Biochemist: How does an antibody grip a surface crowded with arginines, whose side chains are long, flexible and positively charged? That is the problem at this site on the protein component of ribonuclease P from Burkholderiaceae.

The target sequence is: MGPHAYPKAARLTKTDEFSSVFALRPVRRSRHFVLYVRANGHPQARLGVVIGKKFAKRAVERNLIKRQCRELFRLRQPSLGGRDVLIRLHAKFPRQDVPTVAAFKRICREELSHLFEIATRPLPAPPAPSAPAPTVSAPAAAGGTP

The starting antibody Fv is: VH: QVQLQESGPGLVAPSQSLSITCTVSGFSLTDYDVNWVRQPPGKGLEWLGMIQAEGYTYYNSALKSRLSISKDNSKSQVFLKMNSLHTDDTARYYCARNKEEFIAYWGQGTTVTVSS VL: DIVLTQSPASLSASVGETVTITCRASGNLYYQVAWYQQKQGKSPQLLVYYADRLEDGVPSRFSGSGSGTQYSLKINSLQPDDFGSYYCQHYDDRTTFGGGTKLEIK

Here is the predicted structure of the unmutated complex.
């Protein structure tokens, strides 16, 4: 199935892959979600979604968040090429803020749409690295400074 | 205990350059972003720029051509340089650390007066 | 760049009153809004982040609200210690502050 599929290659599935993205600082937090982004060295964008049960106890809520993330990822995939994108739920939704499933969906869509827009922004050029340390040959001692 | 302390020249002549050092303690510059913010006497806060933990910099668009922010992680110091000073660059200058994406910890600030 | 317009620029109110300070933006802020209190001669202090979350140690009489392009800080039951200046902040890759509101307690 062509253009409507969310292919398996676009998913972050391995624990080591999740762990390496978590080693990065977050790019942005919204009221309920955290965005992580890194360059992945491949043409394929990849998506991971992490939802701790303590923040969304009902499977219907967790599945709704995952579905919205996948749809937003799919819609923006041309702009996400070469990136791993991780979305993590980091806060509960207070009952008074989400009295209905429709309210829950609307809040999630608003926050996630914004985070996916942020995920498409140009990555800043990394800071110039310090010159690599010389390999373990002694540098020139007297008169030779780096 | 998170602390930031600014040290600057006090008085600088117009057209010269300003250099201010922010010395931090209680956290590592490899883990947190640090901002520069100024406040002219009797006026509001103006964000100047930020250096991220990873070393990326962001600047106020109106001032970008005159600003440079750098740091030395091993010395726990962040540096602000501003070129081509005008008298309206007279202000109290703060360095301030983020908590997540928002500023939460401020230094006490240092006053810089730009005058002949 | 986002422009923040803060109102009112100054405000006088009595102890025990409720006041509201407004921050309007030139574009959607997506709740990336913080509020700061600055007492005279002191550094700013964080009150609210994510538009409506209270920083630890801030009295519950402070509250933030808003969405889209308009956000507010509300102070219930003003205390003498609440006088000073208040600033909204939008935080994104670049940061913008509002022009400030000077609150005088009568």
């Amino acid at each position: 199935m062509g253009p409507h599929a969310y292919p398996k290659a676009a998913r972050l599935t391995k624990t080591d892959e999740f762990s390496s993205v978590f080693a990065l600082r977050p790019v942005r937090r919204s009221r309920h979600f955290v965005l992580y982004v890194r360059a992945n060295g491949h043409p394929q964008a990849r998506l991971g979604v992490v939802i701790g049960k303590k923040f969304a106890k009902r499977a219907v809520e967790r599945n709704l968040i995952k579905r919205q993330c996948r749809e937003l990822f799919r819609l923006r995939q041309p702009s996400l090429g070469g990136r791993d994108v991780l979305i993590r739920l980091h806060a509960k939704f207070p009952r008074q803020d989400v009295p209905t499933v429709a309210a829950f969906k609307r809040i999630c869509r608003e926050e996630l749409s914004h985070l996916f827009e942020i995920a498409t922004r140009p990555l800043p050029a990394p800071p110039a690295p310090s010159a690599p340390a010389p390999t373990v040959s002694a540098p020139a001692a007297a008169g030779g400074t780096p | 205990q998170v602390q930031l302390q600014e040290s600057g020249p006090g008085l600088v002549a117009p057209s010269q350059s300003l250099s201010i050092t922010c010395t931090v303690s209680g956290f590592s510059l490899t883990d947190y972003d640090v901002n520069w913010v100024r406040q002219p006497p009797g006026k509001g806060l103006e964000w100047l720029g930020m250096i991220q933990a990873e070393g990326y910099t962001y600047y106020n668009s109106a001032l970008k051509s005159r600003l440079s922010i750098s740091k030395d992680n091993s010395k726990s110091q962040v540096f602000l340089k501003m070129n081509s000073l005008h008298t309206d660059d007279t202000a109290r200058y703060y360095c301030a650390r983020n908590k997540e994406e928002f500023i939460a910890y401020w230094g006490q600030g240092t006053t810089v007066t730009v005058s002949s | 760049d986002i422009v923040l317009t803060q109102s009112p620029a100054s405000l006088s109110a009595s102890v025990g009153e409720t006041v509201t300070i407004t921050c309007r933006a030139s574009g959607n802020l997506y709740y990336q809004v913080a509020w700061y209190q600055q007492k005279q001669g002191k550094s700013p202090q964080l009150l609210v982040y994510y538009a409506d979350r209270l920083e630890d140690g801030v009295p519950s009489r402070f509250s933030g609200s808003g969405s889209g392009t308009q956000y507010s800080l509300k102070i219930n039951s003003l205390q003498p210690d609440d006088f000073g200046s208040y600033y909204c902040q939008h935080y994104d890759d670049r940061t913008t502050f509002g022009g400030g509101t000077k609150l005088e307690i009568k």

Structural biologist: All structures and binding outcomes here are predictions from modelled interfaces, not measurements. Numbering is sequential along each chain, with H: and L: marking the antibody's heavy and light chains; unprefixed residues are the target's. The site centres on a strand carrying Arg28 and Arg29, with Arg25, Arg31 and Arg121 in loops and His114 on a helix.

Biochemist: Is L:R53Q, in CDR-L2, a better binder than the starting design?

Structural biologist: No, it is predicted to be far poorer. L:Arg53 lies against Arg31 and hydrogen-bonds to its backbone, whereas the glutamine design has no reliable pose. Arginine's reach may matter more than the like charges do. The start remains the incumbent, our best so far.

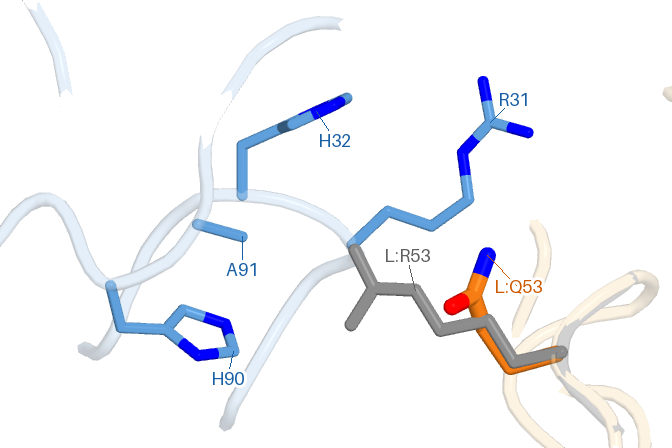
L:R53Q is overlaid on the earlier pose near Arg31, His32 and His90, with the old side chain gray, the new one orange and target residues blue. These views use one predicted model apiece and draw its polar contacts as dashes; the text goes by what most predictions agree on, which may be fewer bonds.

Biochemist: Is H:Y56V + L:Y30H beneficial, detrimental or neutral?

Structural biologist: Beneficial, by prediction, so both mutations enter the new incumbent. In CDR-H2, H:Tyr56 lies along Pro124 through Pro127, while valine touches only Pro124. In CDR-L1, histidine keeps tyrosine's contact with His114. H:Glu54 also stops packing against Arg25. These reduced contacts don't explain the gain, and neither mutation can take sole credit.

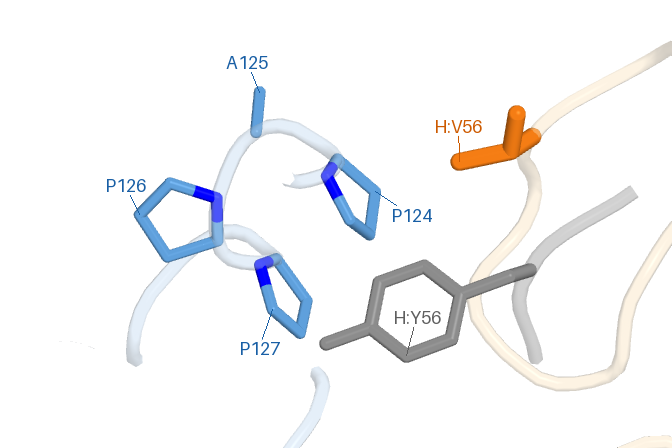
H:Y56V is shown beside Pro124, Ala125, Pro126 and Pro127.

Biochemist: Does L:Y31V + L:D93N gain or lose affinity?

Structural biologist: Neither, in the model, and the incumbent stays. Valine touches Arg31 as tyrosine does. In CDR-L3, L:Asp93 forms salt bridges with Arg28 and Arg121, whereas neutral asparagine hydrogen-bonds to Arg28. The pose shifts and H:Glu101 loses its salt bridge to Arg29, but L:Tyr91 now meets Arg28 and L:Arg53 packs against Arg31, which may compensate.

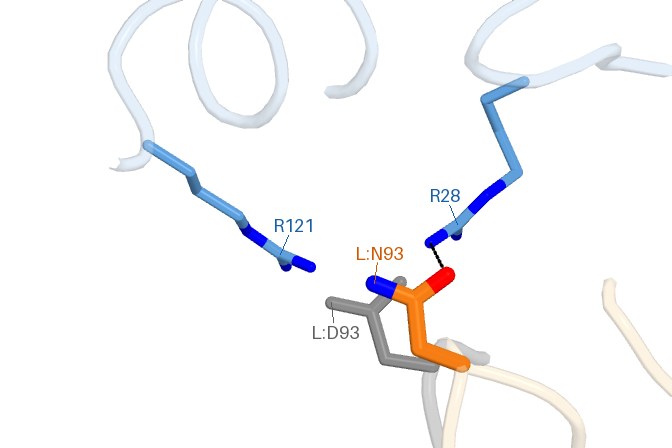
L:D93N is shown with Arg28 and Arg121, the old binder overlaid on the new pose.

Biochemist: Does L:D92A improve complementarity?

Structural biologist: No, predicted binding worsens sharply. L:Asp92 also pairs with Arg28 and Arg121, and with alanine no dependable pose emerges. A methyl group offers neither charge nor hydrogen bonds, so this carboxylate appears harder to spare than its neighbour.

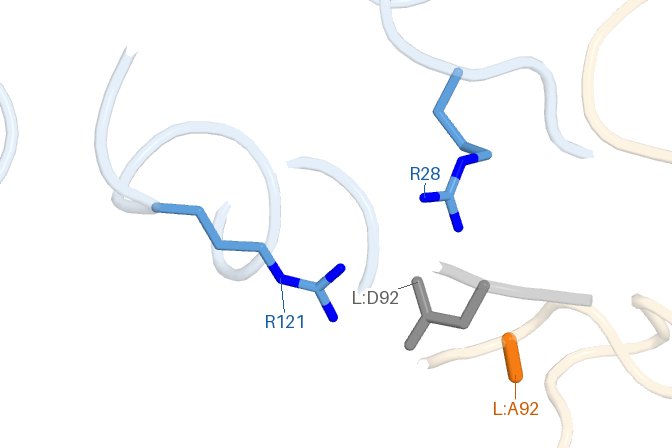
L:D92A is overlaid on the earlier pose beside Arg28 and Arg121.

Biochemist: How does L:D92K stack up against the incumbent?

Structural biologist: It is predicted to be far behind. Lysine trades those salt bridges for a backbone hydrogen bond with Arg28 and contact with His114. In the shifted pose, L:Asn28 hydrogen-bonds to Glu110, but L:Asp93 loses its bridge to Arg28. As with alanine, the missing acid is the likely cause, perhaps compounded by repulsion.

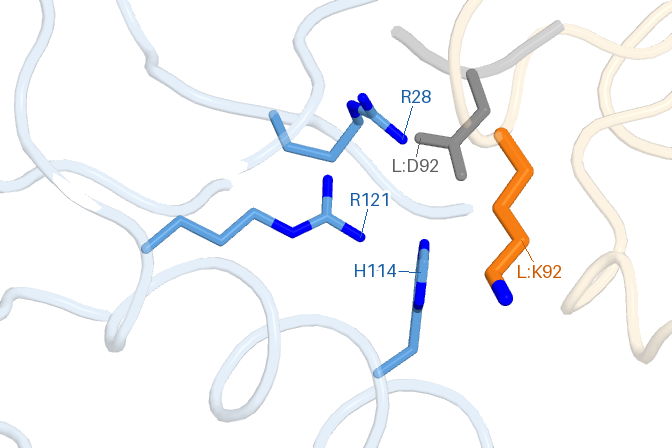
L:D92K is shown with Arg28, His114 and Arg121.

Biochemist: Does H:Q52K retain, exceed or fall short of the incumbent's binding?

Structural biologist: It exceeds it in the prediction and becomes the incumbent. H:Gln52, in CDR-H2, has no consistent target contact. Lysine puts a positive charge near Arg25, normally a liability, yet H:Glu54 regains its packing against that arginine. Lysine might help position the nearby acid, though the contacts don't establish why it helps.

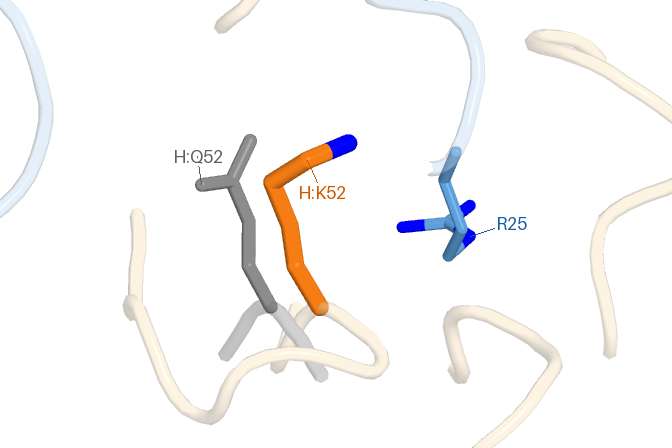
H:Q52K is shown beside Arg25.

Biochemist: Is L:Y31F a better binder?

Structural biologist: No, they are predicted to be on par, so tyrosine stays. Both rings rest against Arg31, suggesting that the hydroxyl contributes little.

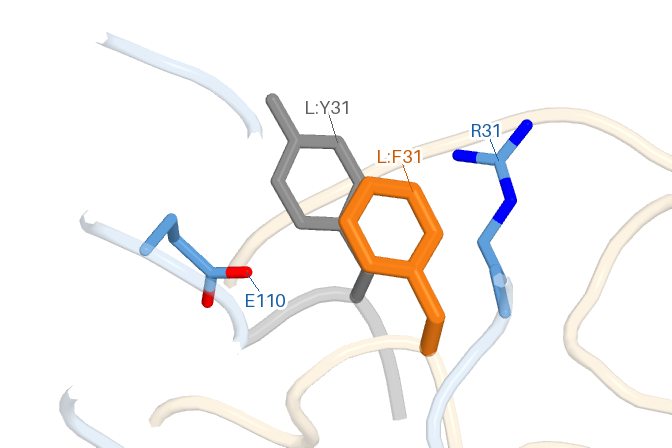
L:Y31F is shown with Arg31 and Glu110.

Biochemist: Which label fits L:D52E: beneficial, detrimental or neutral?

Structural biologist: Neutral, as computed, so aspartate stays. Either acid at this CDR-L2 position forms a salt bridge with Arg31, and with glutamate L:Arg53 goes from merely lying near that arginine to packing against it. The flexible partner presumably accommodates the extra methylene.

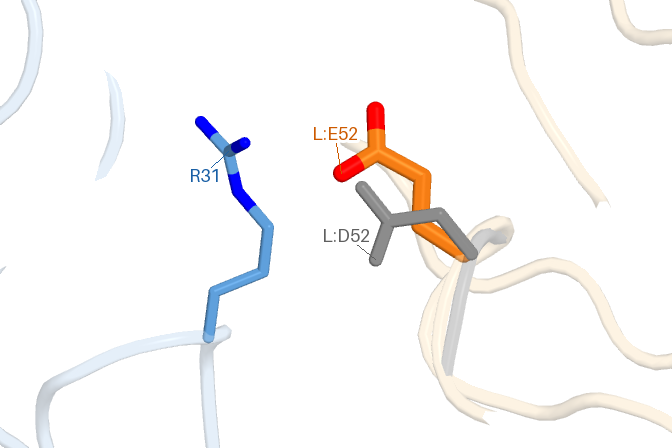
L:D52E is shown with Arg31, the old binder overlaid on the new pose.

Biochemist: Does L:H30M + L:D92T lose or gain affinity?

Structural biologist: It is predicted to lose a great deal. The mutations replace the ring against His114 and the acid pairing with Arg28 and Arg121, and the model cannot place the antibody with confidence. Losing L:Asp92 is the likelier cause, given the alanine and lysine results, but methionine's share is unknown.

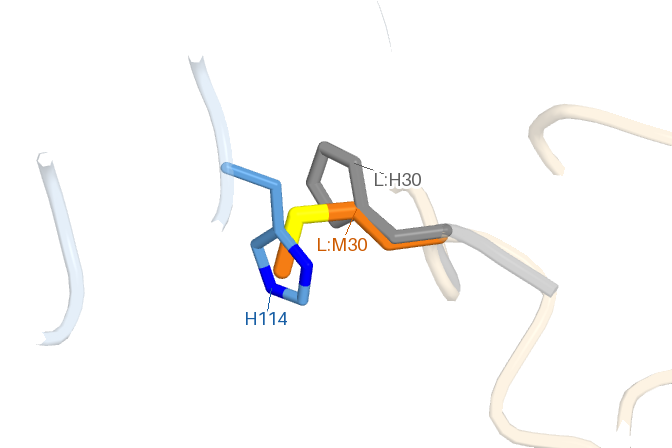
L:H30M is overlaid on the earlier pose beside His114.

Biochemist: Does L:Y31P + L:Y50I make for a better fit?

Structural biologist: No, predicted binding is essentially unchanged, and neither is kept. Proline still touches Arg31. In CDR-L2, L:Tyr50 lies against Ser30 and Arg31, while isoleucine meets Arg29 in a shifted pose. The CDR-H3 acids gain salt bridges, H:Glu100 to Arg29 and H:Glu101 to Arg28. Meanwhile H:Ala53 and H:Glu54 stop packing against Arg25, and H:Glu54 replaces H:Val56 at Pro124. The gains and losses plausibly cancel.

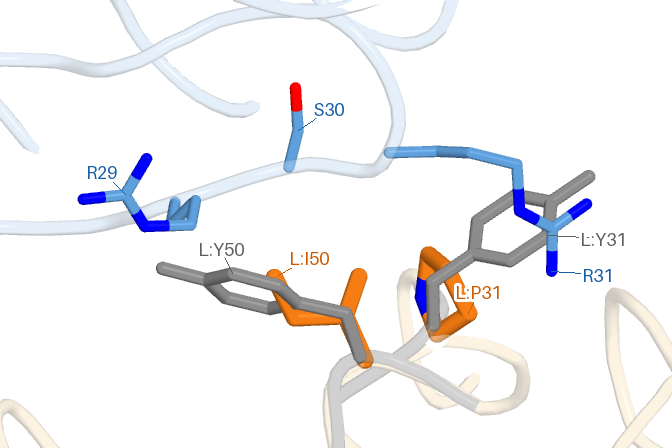
L:Y31P + L:Y50I is shown with Arg29, Ser30 and Arg31, the old binder overlaid on the new pose.

Biochemist: Where does H:D33E stand against the incumbent?

Structural biologist: Behind it, by prediction. H:Asp33, in CDR-H1, forms a salt bridge with Arg25, but glutamate finds no lasting contact. H:Glu54 loses its packing and salt bridge there too, and H:Lys52 is no longer close. The charge is the same, so this cluster seems sensitive to side-chain length.

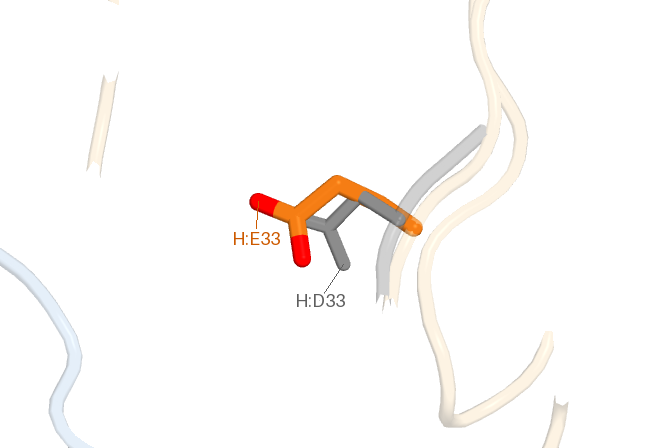
H:D33E is shown with the old binder overlaid on the new pose and no target residue near enough to draw.

Biochemist: Does H:E101T + L:D92T match, exceed or fall short of the incumbent?

Structural biologist: It is predicted to fall far short. H:Glu101 lies against Arg28 and binds Arg29 through both a salt bridge and a backbone hydrogen bond. With threonine replacing it and L:Asp92, no credible pose emerges. Losing L:Asp92 could suffice, so the cost at H:Glu101 remains unclear.

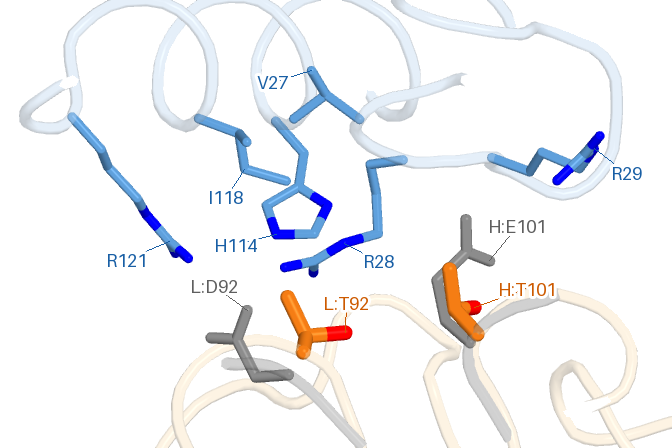
H:E101T + L:D92T is overlaid on the earlier pose near Arg28, Arg29 and Arg121.

Biochemist: Is L:H30Y + L:Q32W the better binder?

Structural biologist: No, the model makes it much poorer. Tyrosine keeps the His114 contact. Tryptophan preserves L:Gln32's hydrogen bond to the Arg29 backbone and adds packing against Arg28, His114, Leu115 and Ile118. L:Tyr31 reaches Glu110, while H:Glu54 stops packing against Arg25. The contacts don't readily explain so large a drop, though the bulky indole may crowd the interface.

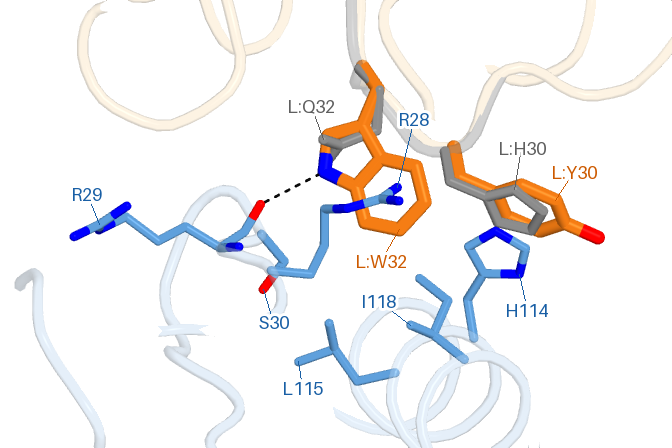
L:H30Y + L:Q32W is shown with Arg28, Arg29, His114, Leu115 and Ile118, the old binder overlaid on the new pose.

Biochemist: Would you label L:H30Y + L:Q32T beneficial, detrimental or neutral?

Structural biologist: Neutral in the prediction, so the incumbent stands. Tyrosine again touches His114. Threonine gives up the hydrogen bond to Arg29 and has no stable contact, while a shift brings L:Tyr91 against Arg28. Since this design and the previous one share L:H30Y, tryptophan is the likely source of that one's loss.

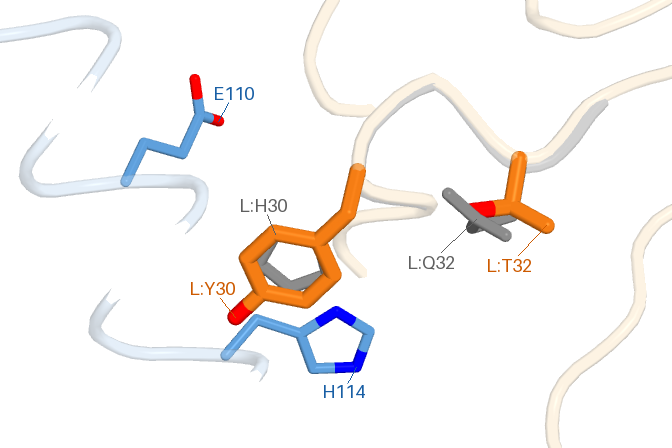
L:H30Y + L:Q32T is shown with Glu110 and His114, the old binder overlaid on the new pose.

Biochemist: Does H:A53D gain or lose affinity?

Structural biologist: It loses predicted affinity. Aspartate keeps alanine's contact with Arg25 and adds a salt bridge. However, the pose shifts, and although L:Arg53 now packs against Arg31, H:Glu54 loses both its packing and its bridge to Arg25. The neighbouring acids may be competing for the same arginine.

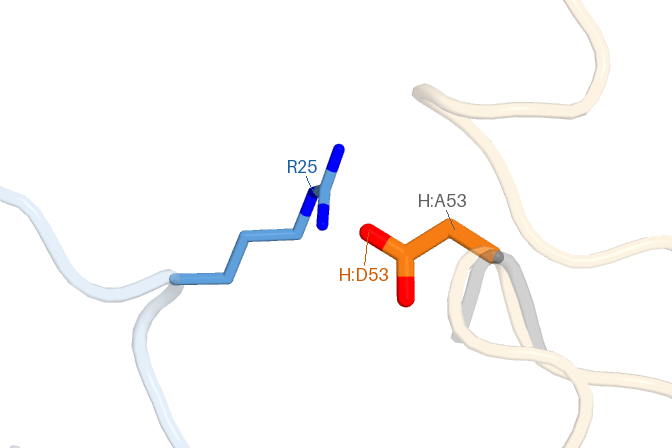
H:A53D is shown with Arg25, the old binder overlaid on the new pose.

Biochemist: Which design is best overall?

Structural biologist: The one carrying H:Q52K + H:Y56V + L:Y30H. It is predicted to bind far better than the start, with moderate confidence in its interface.

Its sequence is: VH: QVQLQESGPGLVAPSQSLSITCTVSGFSLTDYDVNWVRQPPGKGLEWLGMIKAEGVTYYNSALKSRLSISKDNSKSQVFLKMNSLHTDDTARYYCARNKEEFIAYWGQGTTVTVSS VL: DIVLTQSPASLSASVGETVTITCRASGNLHYQVAWYQQKQGKSPQLLVYYADRLEDGVPSRFSGSGSGTQYSLKINSLQPDDFGSYYCQHYDDRTTFGGGTKLEIK

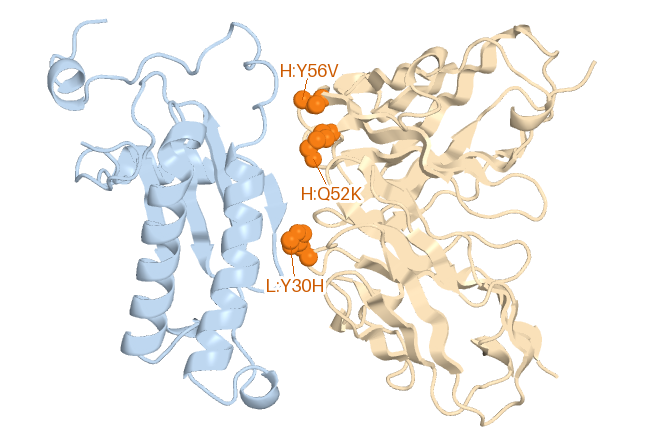
The final complex shows the target in pale blue, the binder in pale orange and the side chains changed from the start as orange spheres.

Biochemist: What does this target want from a binder?

Structural biologist: The predictions favor well-placed acids. L:Asp92, facing Arg28 and Arg121, is the clearest requirement, while L:Asp93 appears more negotiable. Arg25 is best served by H:Asp33 and H:Glu54, with a small H:Ala53 and, despite its charge, H:Lys52 alongside. H:Glu101 engages Arg29, although its contribution is not isolated. Arg31 accepts either L:Asp52 or L:Glu52, with arginine preferred over glutamine at L:53 and varied nonpolar side chains tolerated at L:31. H:Val56 against Pro124 and L:His30 against His114 are favored as a pair.

The models argue against removing the acid at L:92, lengthening it at H:33, adding one at H:53, or putting tryptophan at L:32. More contacts or more negative charge alone do not ensure better predicted binding.